Q: A tyrosine at the very end of the chain marks this site on a bacterial ChrR-like cupin domain-containing protein, and the binder is an antibody Fv.

Target: MPKPELEFHTPSEEWSSAGTPGIWDRRLSHDPDTGDTTAFQRYEPGAASAPVVITHDFWEEVILLDGDLHDITAARTFTAGMYACRPPCMPHGPYRSETGCLMFVTTRY

Starting design: VH: QVQLVESGGGVVQPGRSLRLSCAASGFTFSRSNMHWVRQAPGKGLEWVAVIRFGGGEKYSVDSVKGRFTISRDNSKNTLFLQMNSLRAEDTAVYYCAKNGKGRFPWLRLGVWGQGTTVTVSS VL: QSVLTQPPSVSAAPGQKVTISCSGSSSIDEYYIASWYQQLPGTAPKLLIYDDKLRASGIPDRFSGSKSGTSTTLGITGLQTGDEADYYCGTADVYKGVTVFGGGTKLTVL

How should I read the trials?

A: Structures and effects on binding all come from computation, with nothing measured. Numbering is sequential along each chain. Binder residues carry HC or LC, for heavy or light chain, and unprefixed residues are the target's. Each trial is compared with the working design, the best so far.

Q: What does HC W106H/LC Y95L do?

A: HC Trp106 hydrogen-bonds to the Thr55 backbone and lies against His56 and Asp57, while LC Tyr95 meets Ala50, Val52 and Ile54. The pair is predicted to be harmless, but is not kept. The histidine has no lasting contact and the leucine loses Ile54, suggesting those interactions are dispensable.

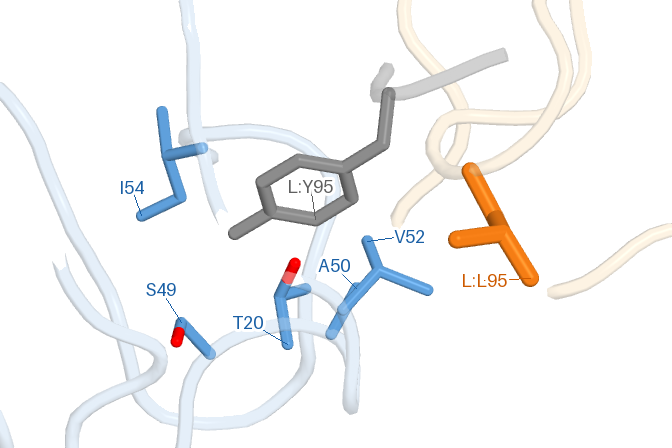
LC Y95L near Ala50, Val52 and Ile54, with the old side chain gray, the new orange and the target blue. Throughout, dashed lines are the polar contacts of just the one model drawn; the discussion ignores those that don't recur across predictions.

Q: And HC P105L/LC Y31F?

A: HC Pro105 rests on Phe58; LC Tyr31 has a backbone hydrogen bond to Ser17 and touches Thr20, Pro21 and Trp24. Predicted binding is reduced. The leucine adds His56 and Asp57 and the phenylalanine keeps the bond, so the contacts offer no clear culprit.

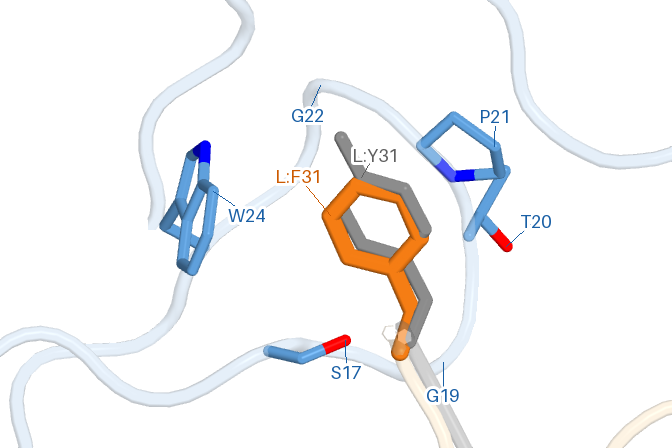
LC Y31F near Ser17, Pro21 and Trp24.

Q: What about LC L54Y/R55F, in CDR-L2?

A: LC Leu54 sits against Arg27 and His30, and LC Arg55 grazes Pro32. This is predicted to be very harmful. The antibody can no longer be placed reliably; the rings may crowd this edge, though neither is tested alone.

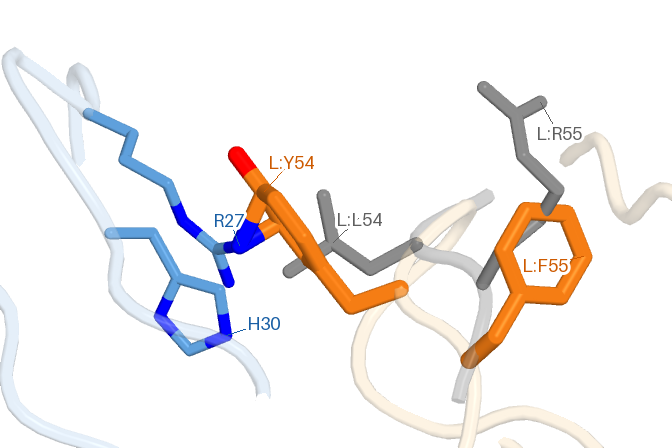
LC L54Y/R55F beside Arg27 and His30.

Q: How does HC R31I/N99P fare?

A: HC Arg31 touches Pro88 and Cys89, and HC Asn99 hydrogen-bonds to Asp57. Predicted binding is reduced. The isoleucine trades Pro88 for Asp57, while the proline loses the bond and may distort CDR-H3. Either could be responsible.

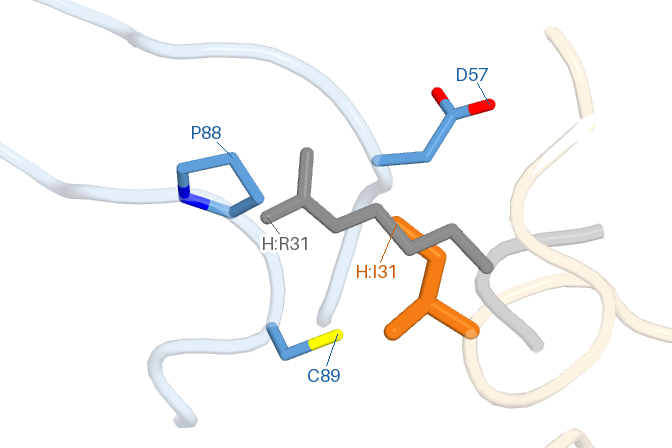
HC R31I near Asp57, Pro88 and Cys89.

Q: What happens with HC L107F?

A: HC Leu107, in CDR-H3, has no consistent target contact. The replacement is predicted to be helpful and joins the working design. The ring reaches Gly19, where the absence of a side chain may let it lie close. The light chain also gains contacts along that loop, although some heavy-chain contacts around Thr55 fade.

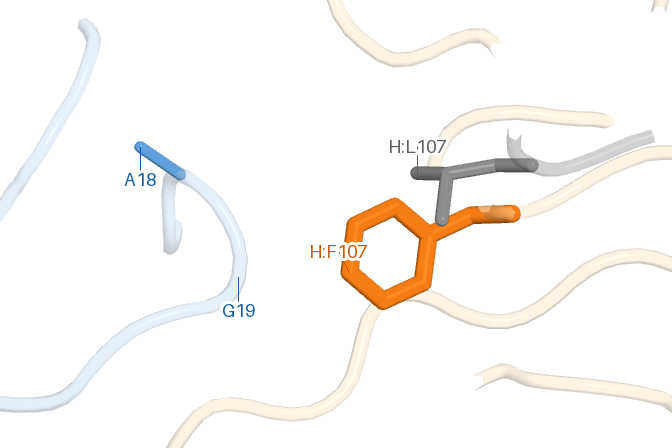
HC L107F beside Ala18 and Gly19.

Q: And HC R52F, in CDR-H2?

A: HC Arg52 now only brushes Val52, Val53 and Thr55. The change is predicted to be harmful. Phenylalanine finds no stable partner, perhaps because this spot suits a flexible hydrogen-bond donor.

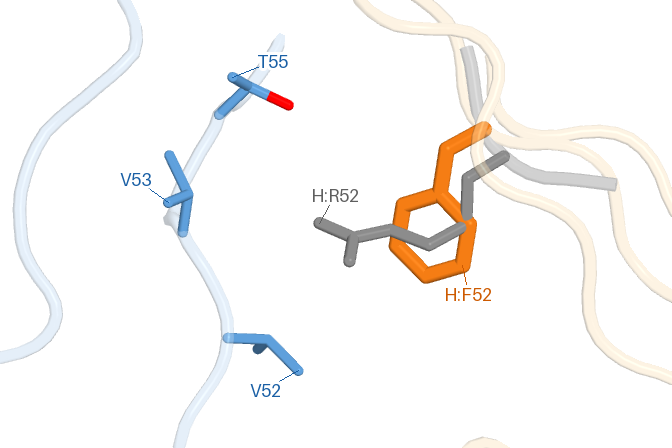
HC R52F near Val52, Val53 and Thr55.

Q: What does HC K101R do?

A: HC Lys101 lies against Thr34 and the terminal Tyr109. Predicted binding is essentially unchanged, so the lysine stays. Arginine adds a hydrogen bond to the Thr34 backbone, possibly offset by LC Tyr95 losing Thr20 and Pro21.

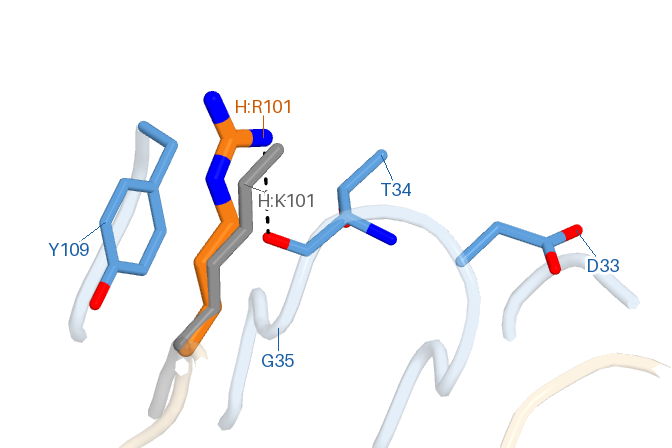
HC K101R beside Thr34 and Tyr109.

Q: How about LC V94I, in CDR-L3?

A: LC Val94 touches Ala50. The replacement is predicted to be harmless and is not carried forward. Isoleucine meets the same residue, so its extra carbon seems to add little.

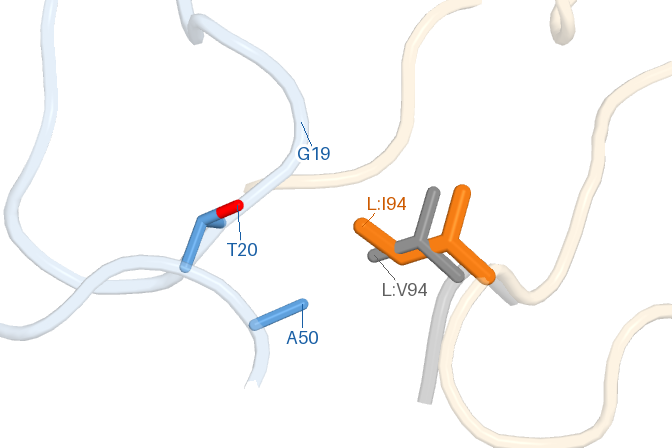
LC V94I near Gly19, Thr20 and Ala50.

Q: And LC I33Y?

A: LC Ile33, in CDR-L1, fits against Ser17, Ala18 and Gly19. Predicted binding is greatly reduced. No dependable arrangement of the complex emerges, probably because tyrosine is too bulky so near the target's backbone.

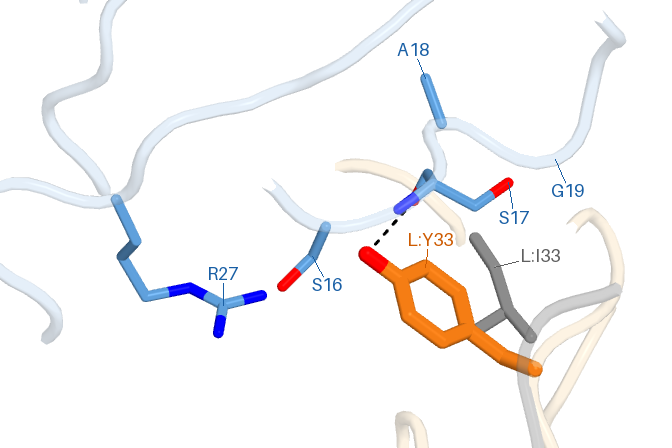
LC I33Y beside Ser17, Ala18 and Gly19.

Q: What comes of LC Y31P?

A: LC Tyr31 bonds to Ser17 through its backbone and lies along Gly19 to Pro21. Proline is predicted to be harmful. It keeps only Pro21, and its rigid backbone, lacking an amide hydrogen, may stop the loop from either bonding or adapting.

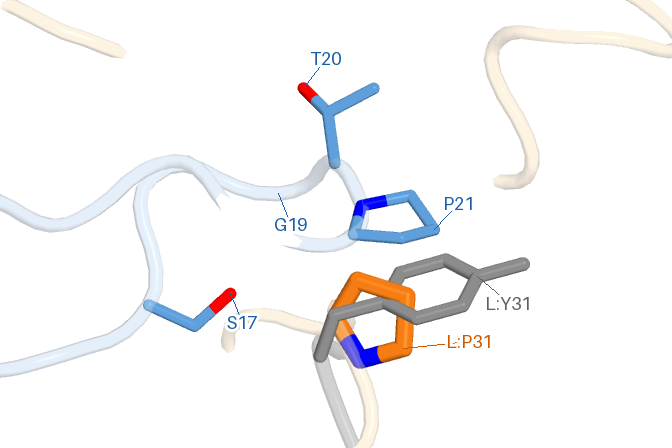
LC Y31P near Ser17 and Pro21.

Q: What about HC K101R/LC G97Q?

A: HC Lys101 still meets Thr34 and Tyr109, while LC Gly97 has no regular partner. Predicted binding is improved, and both replacements are kept. The arginine again bonds to the Thr34 backbone, and the glutamine reaches Val52. Since arginine alone makes no clear difference, the gain likely comes from the glutamine or the combination.

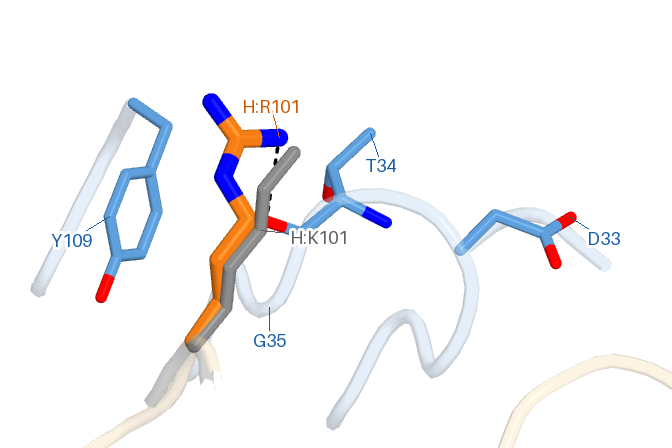
HC K101R with Thr34, Gly35 and Tyr109.

Q: How does HC R103T fare?

A: HC Arg103 forms salt bridges with Asp25 and Glu60 and touches Thr37 and Val105, all on the target's strands. The trial greatly reduces predicted binding. Threonine merely skims Ala18, Asp25 and Arg27, apparently lacking the length and charge that the acidic pair needs. A new salt bridge from LC Asp51 to Arg27 does not compensate.

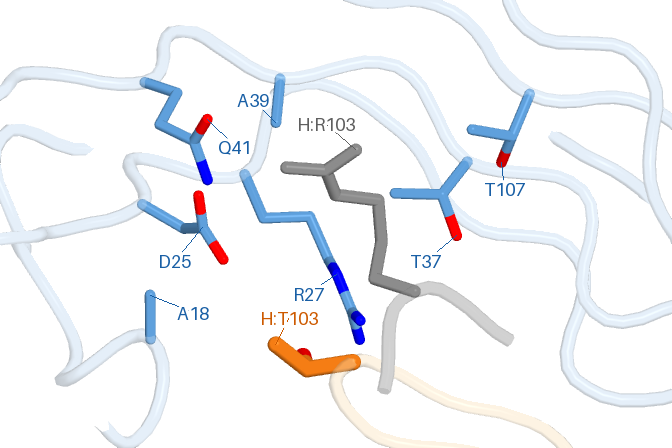
HC R103T near Ala18, Asp25 and Arg27.

Q: And LC Y31I?

A: LC Tyr31 holds its Ser17 bond and contacts Thr20, Pro21 and Trp24. Predicted binding is about unchanged, and the tyrosine stays. Isoleucine makes no lasting contact, but neighboring LC Tyr32 takes up Ser17, Gly19 and Thr20. The loop seems able to rearrange in a way not seen with proline.

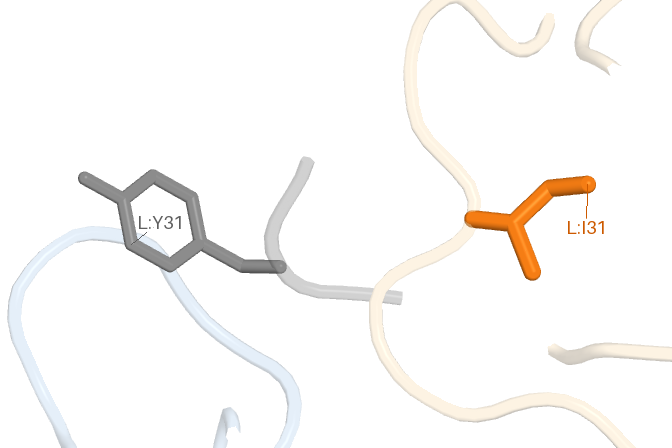
LC Y31I, with the old binder overlaid on the new pose and no target residue near enough to draw.

Q: What does HC R101G do?

A: HC Arg101 bonds to the Thr34 backbone and leans on Tyr109. The replacement is predicted to be harmful. Glycine scarcely reaches either, and despite a new backbone bond from HC Gly102 to Gly35, the packing of a long side chain appears to matter.

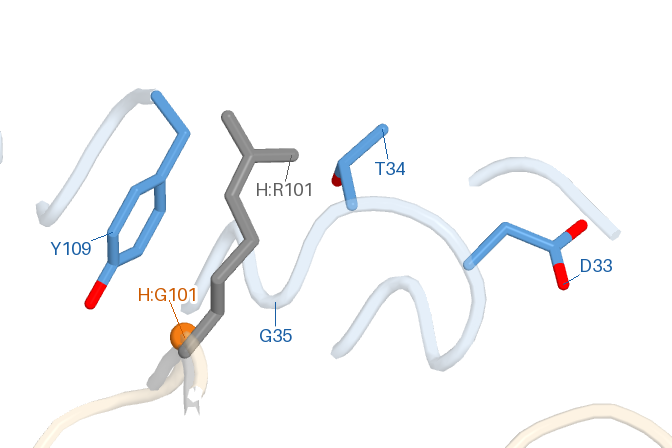
HC R101G near Thr34, Gly35 and Tyr109.

Q: And next door, HC G102Y?

A: HC Gly102 hydrogen-bonds through its backbone to Tyr109. Predicted binding is sharply reduced. That bond survives, but HC Pro105 loses Phe58 and HC Arg31 loses Cys89. These modest losses hardly explain the drop; the loop may need glycine's small size or flexibility.

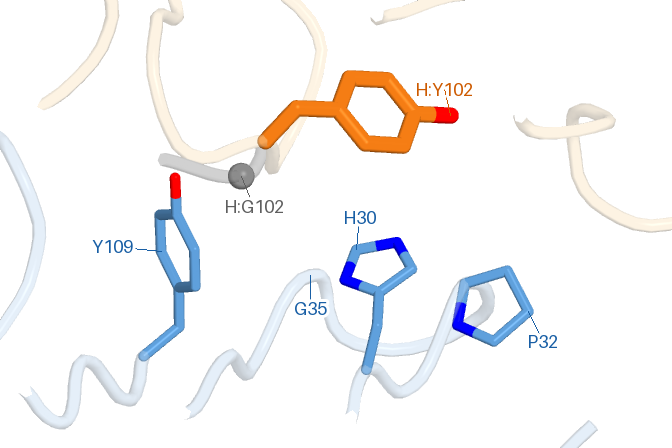
HC G102Y near His30, Pro32, Gly35 and Tyr109.

Q: What happens with HC F53H?

A: HC Phe53, in CDR-H2, rests against Thr55, His56 and Cys89. Histidine is predicted to be helpful and enters the working design. It keeps Cys89 and hydrogen-bonds to Thr55, so a polar ring probably suits this partly polar patch better.

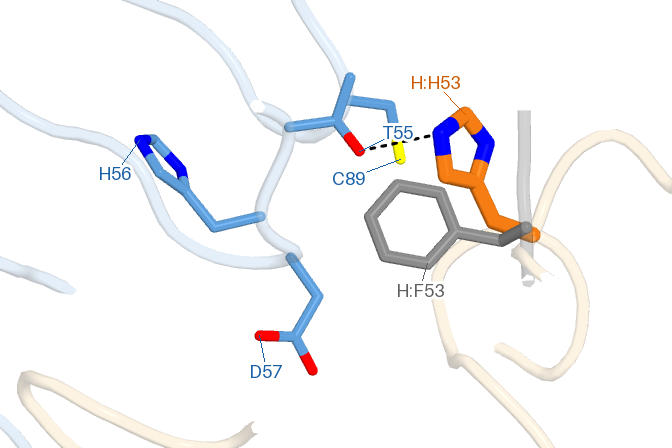
HC F53H beside Thr55, His56 and Cys89.

Q: How about HC R31I/H53F?

A: HC Arg31 touches Asp57, Pro88 and Cys89, and HC His53 bonds to Thr55. Predicted binding is reduced. The isoleucine loses Pro88 and the phenylalanine loses the bond. Undoing the previous gain could account for this, so the isoleucine's own effect remains unknown.

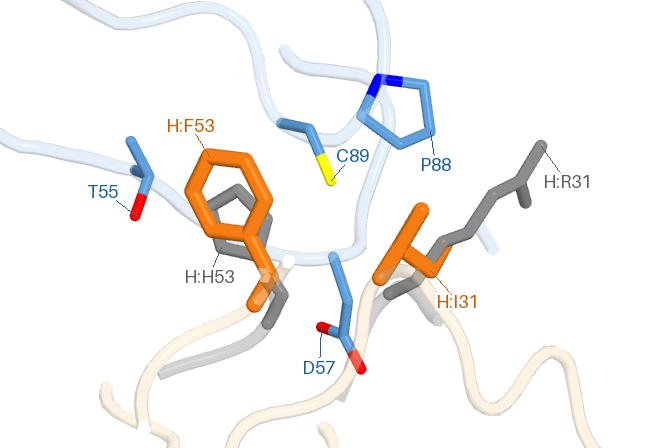
HC R31I/H53F near Thr55, Asp57, Pro88 and Cys89.

Q: Which design comes out best overall?

A: The one carrying HC F53H/K101R/L107F and LC G97Q. Its predicted binding is greatly improved over the start, and its interface is modelled with confidence.

Final design: VH: QVQLVESGGGVVQPGRSLRLSCAASGFTFSRSNMHWVRQAPGKGLEWVAVIRHGGGEKYSVDSVKGRFTISRDNSKNTLFLQMNSLRAEDTAVYYCAKNGRGRFPWFRLGVWGQGTTVTVSS VL: QSVLTQPPSVSAAPGQKVTISCSGSSSIDEYYIASWYQQLPGTAPKLLIYDDKLRASGIPDRFSGSKSGTSTTLGITGLQTGDEADYYCGTADVYKQVTVFGGGTKLTVL

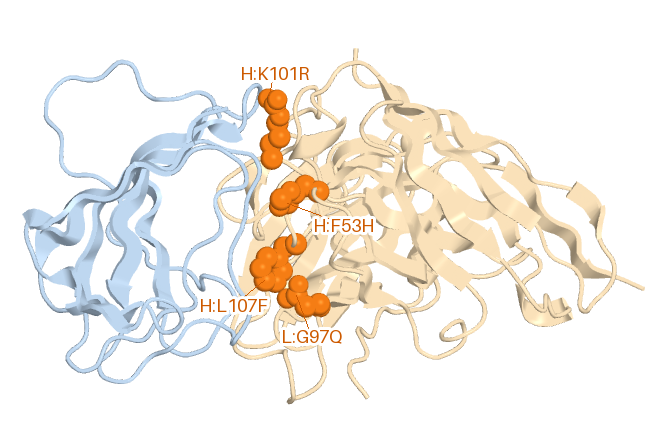
The final complex, with the target pale blue, the binder pale orange and the side chains that differ from the start as orange spheres.

Q: So what does this target want from a binder?

A: The predictions favor an interface built around CDR-H3: a long, positive HC Arg103 reaching Asp25 and Glu60, a tiny HC Gly102 by Tyr109, arginine or lysine at HC 101 along Thr34, and an aromatic HC Phe107 against Gly19. Around that core, they favor hydrogen-bond donors at HC 52 and 53 facing Thr55, a compact hydrophobic LC Ile33, and probably LC Gln97 reaching Val52.

They disfavor tyrosine at HC 102 or LC 33, paired aromatics at LC 54 and 55, phenylalanine at HC 52, short side chains at HC 101 or 103, and proline at LC 31. HC 106, LC 94 and LC 95 look more forgiving. Added bulk appears most useful where a residue does not yet reach the target, and risky where it already fits closely.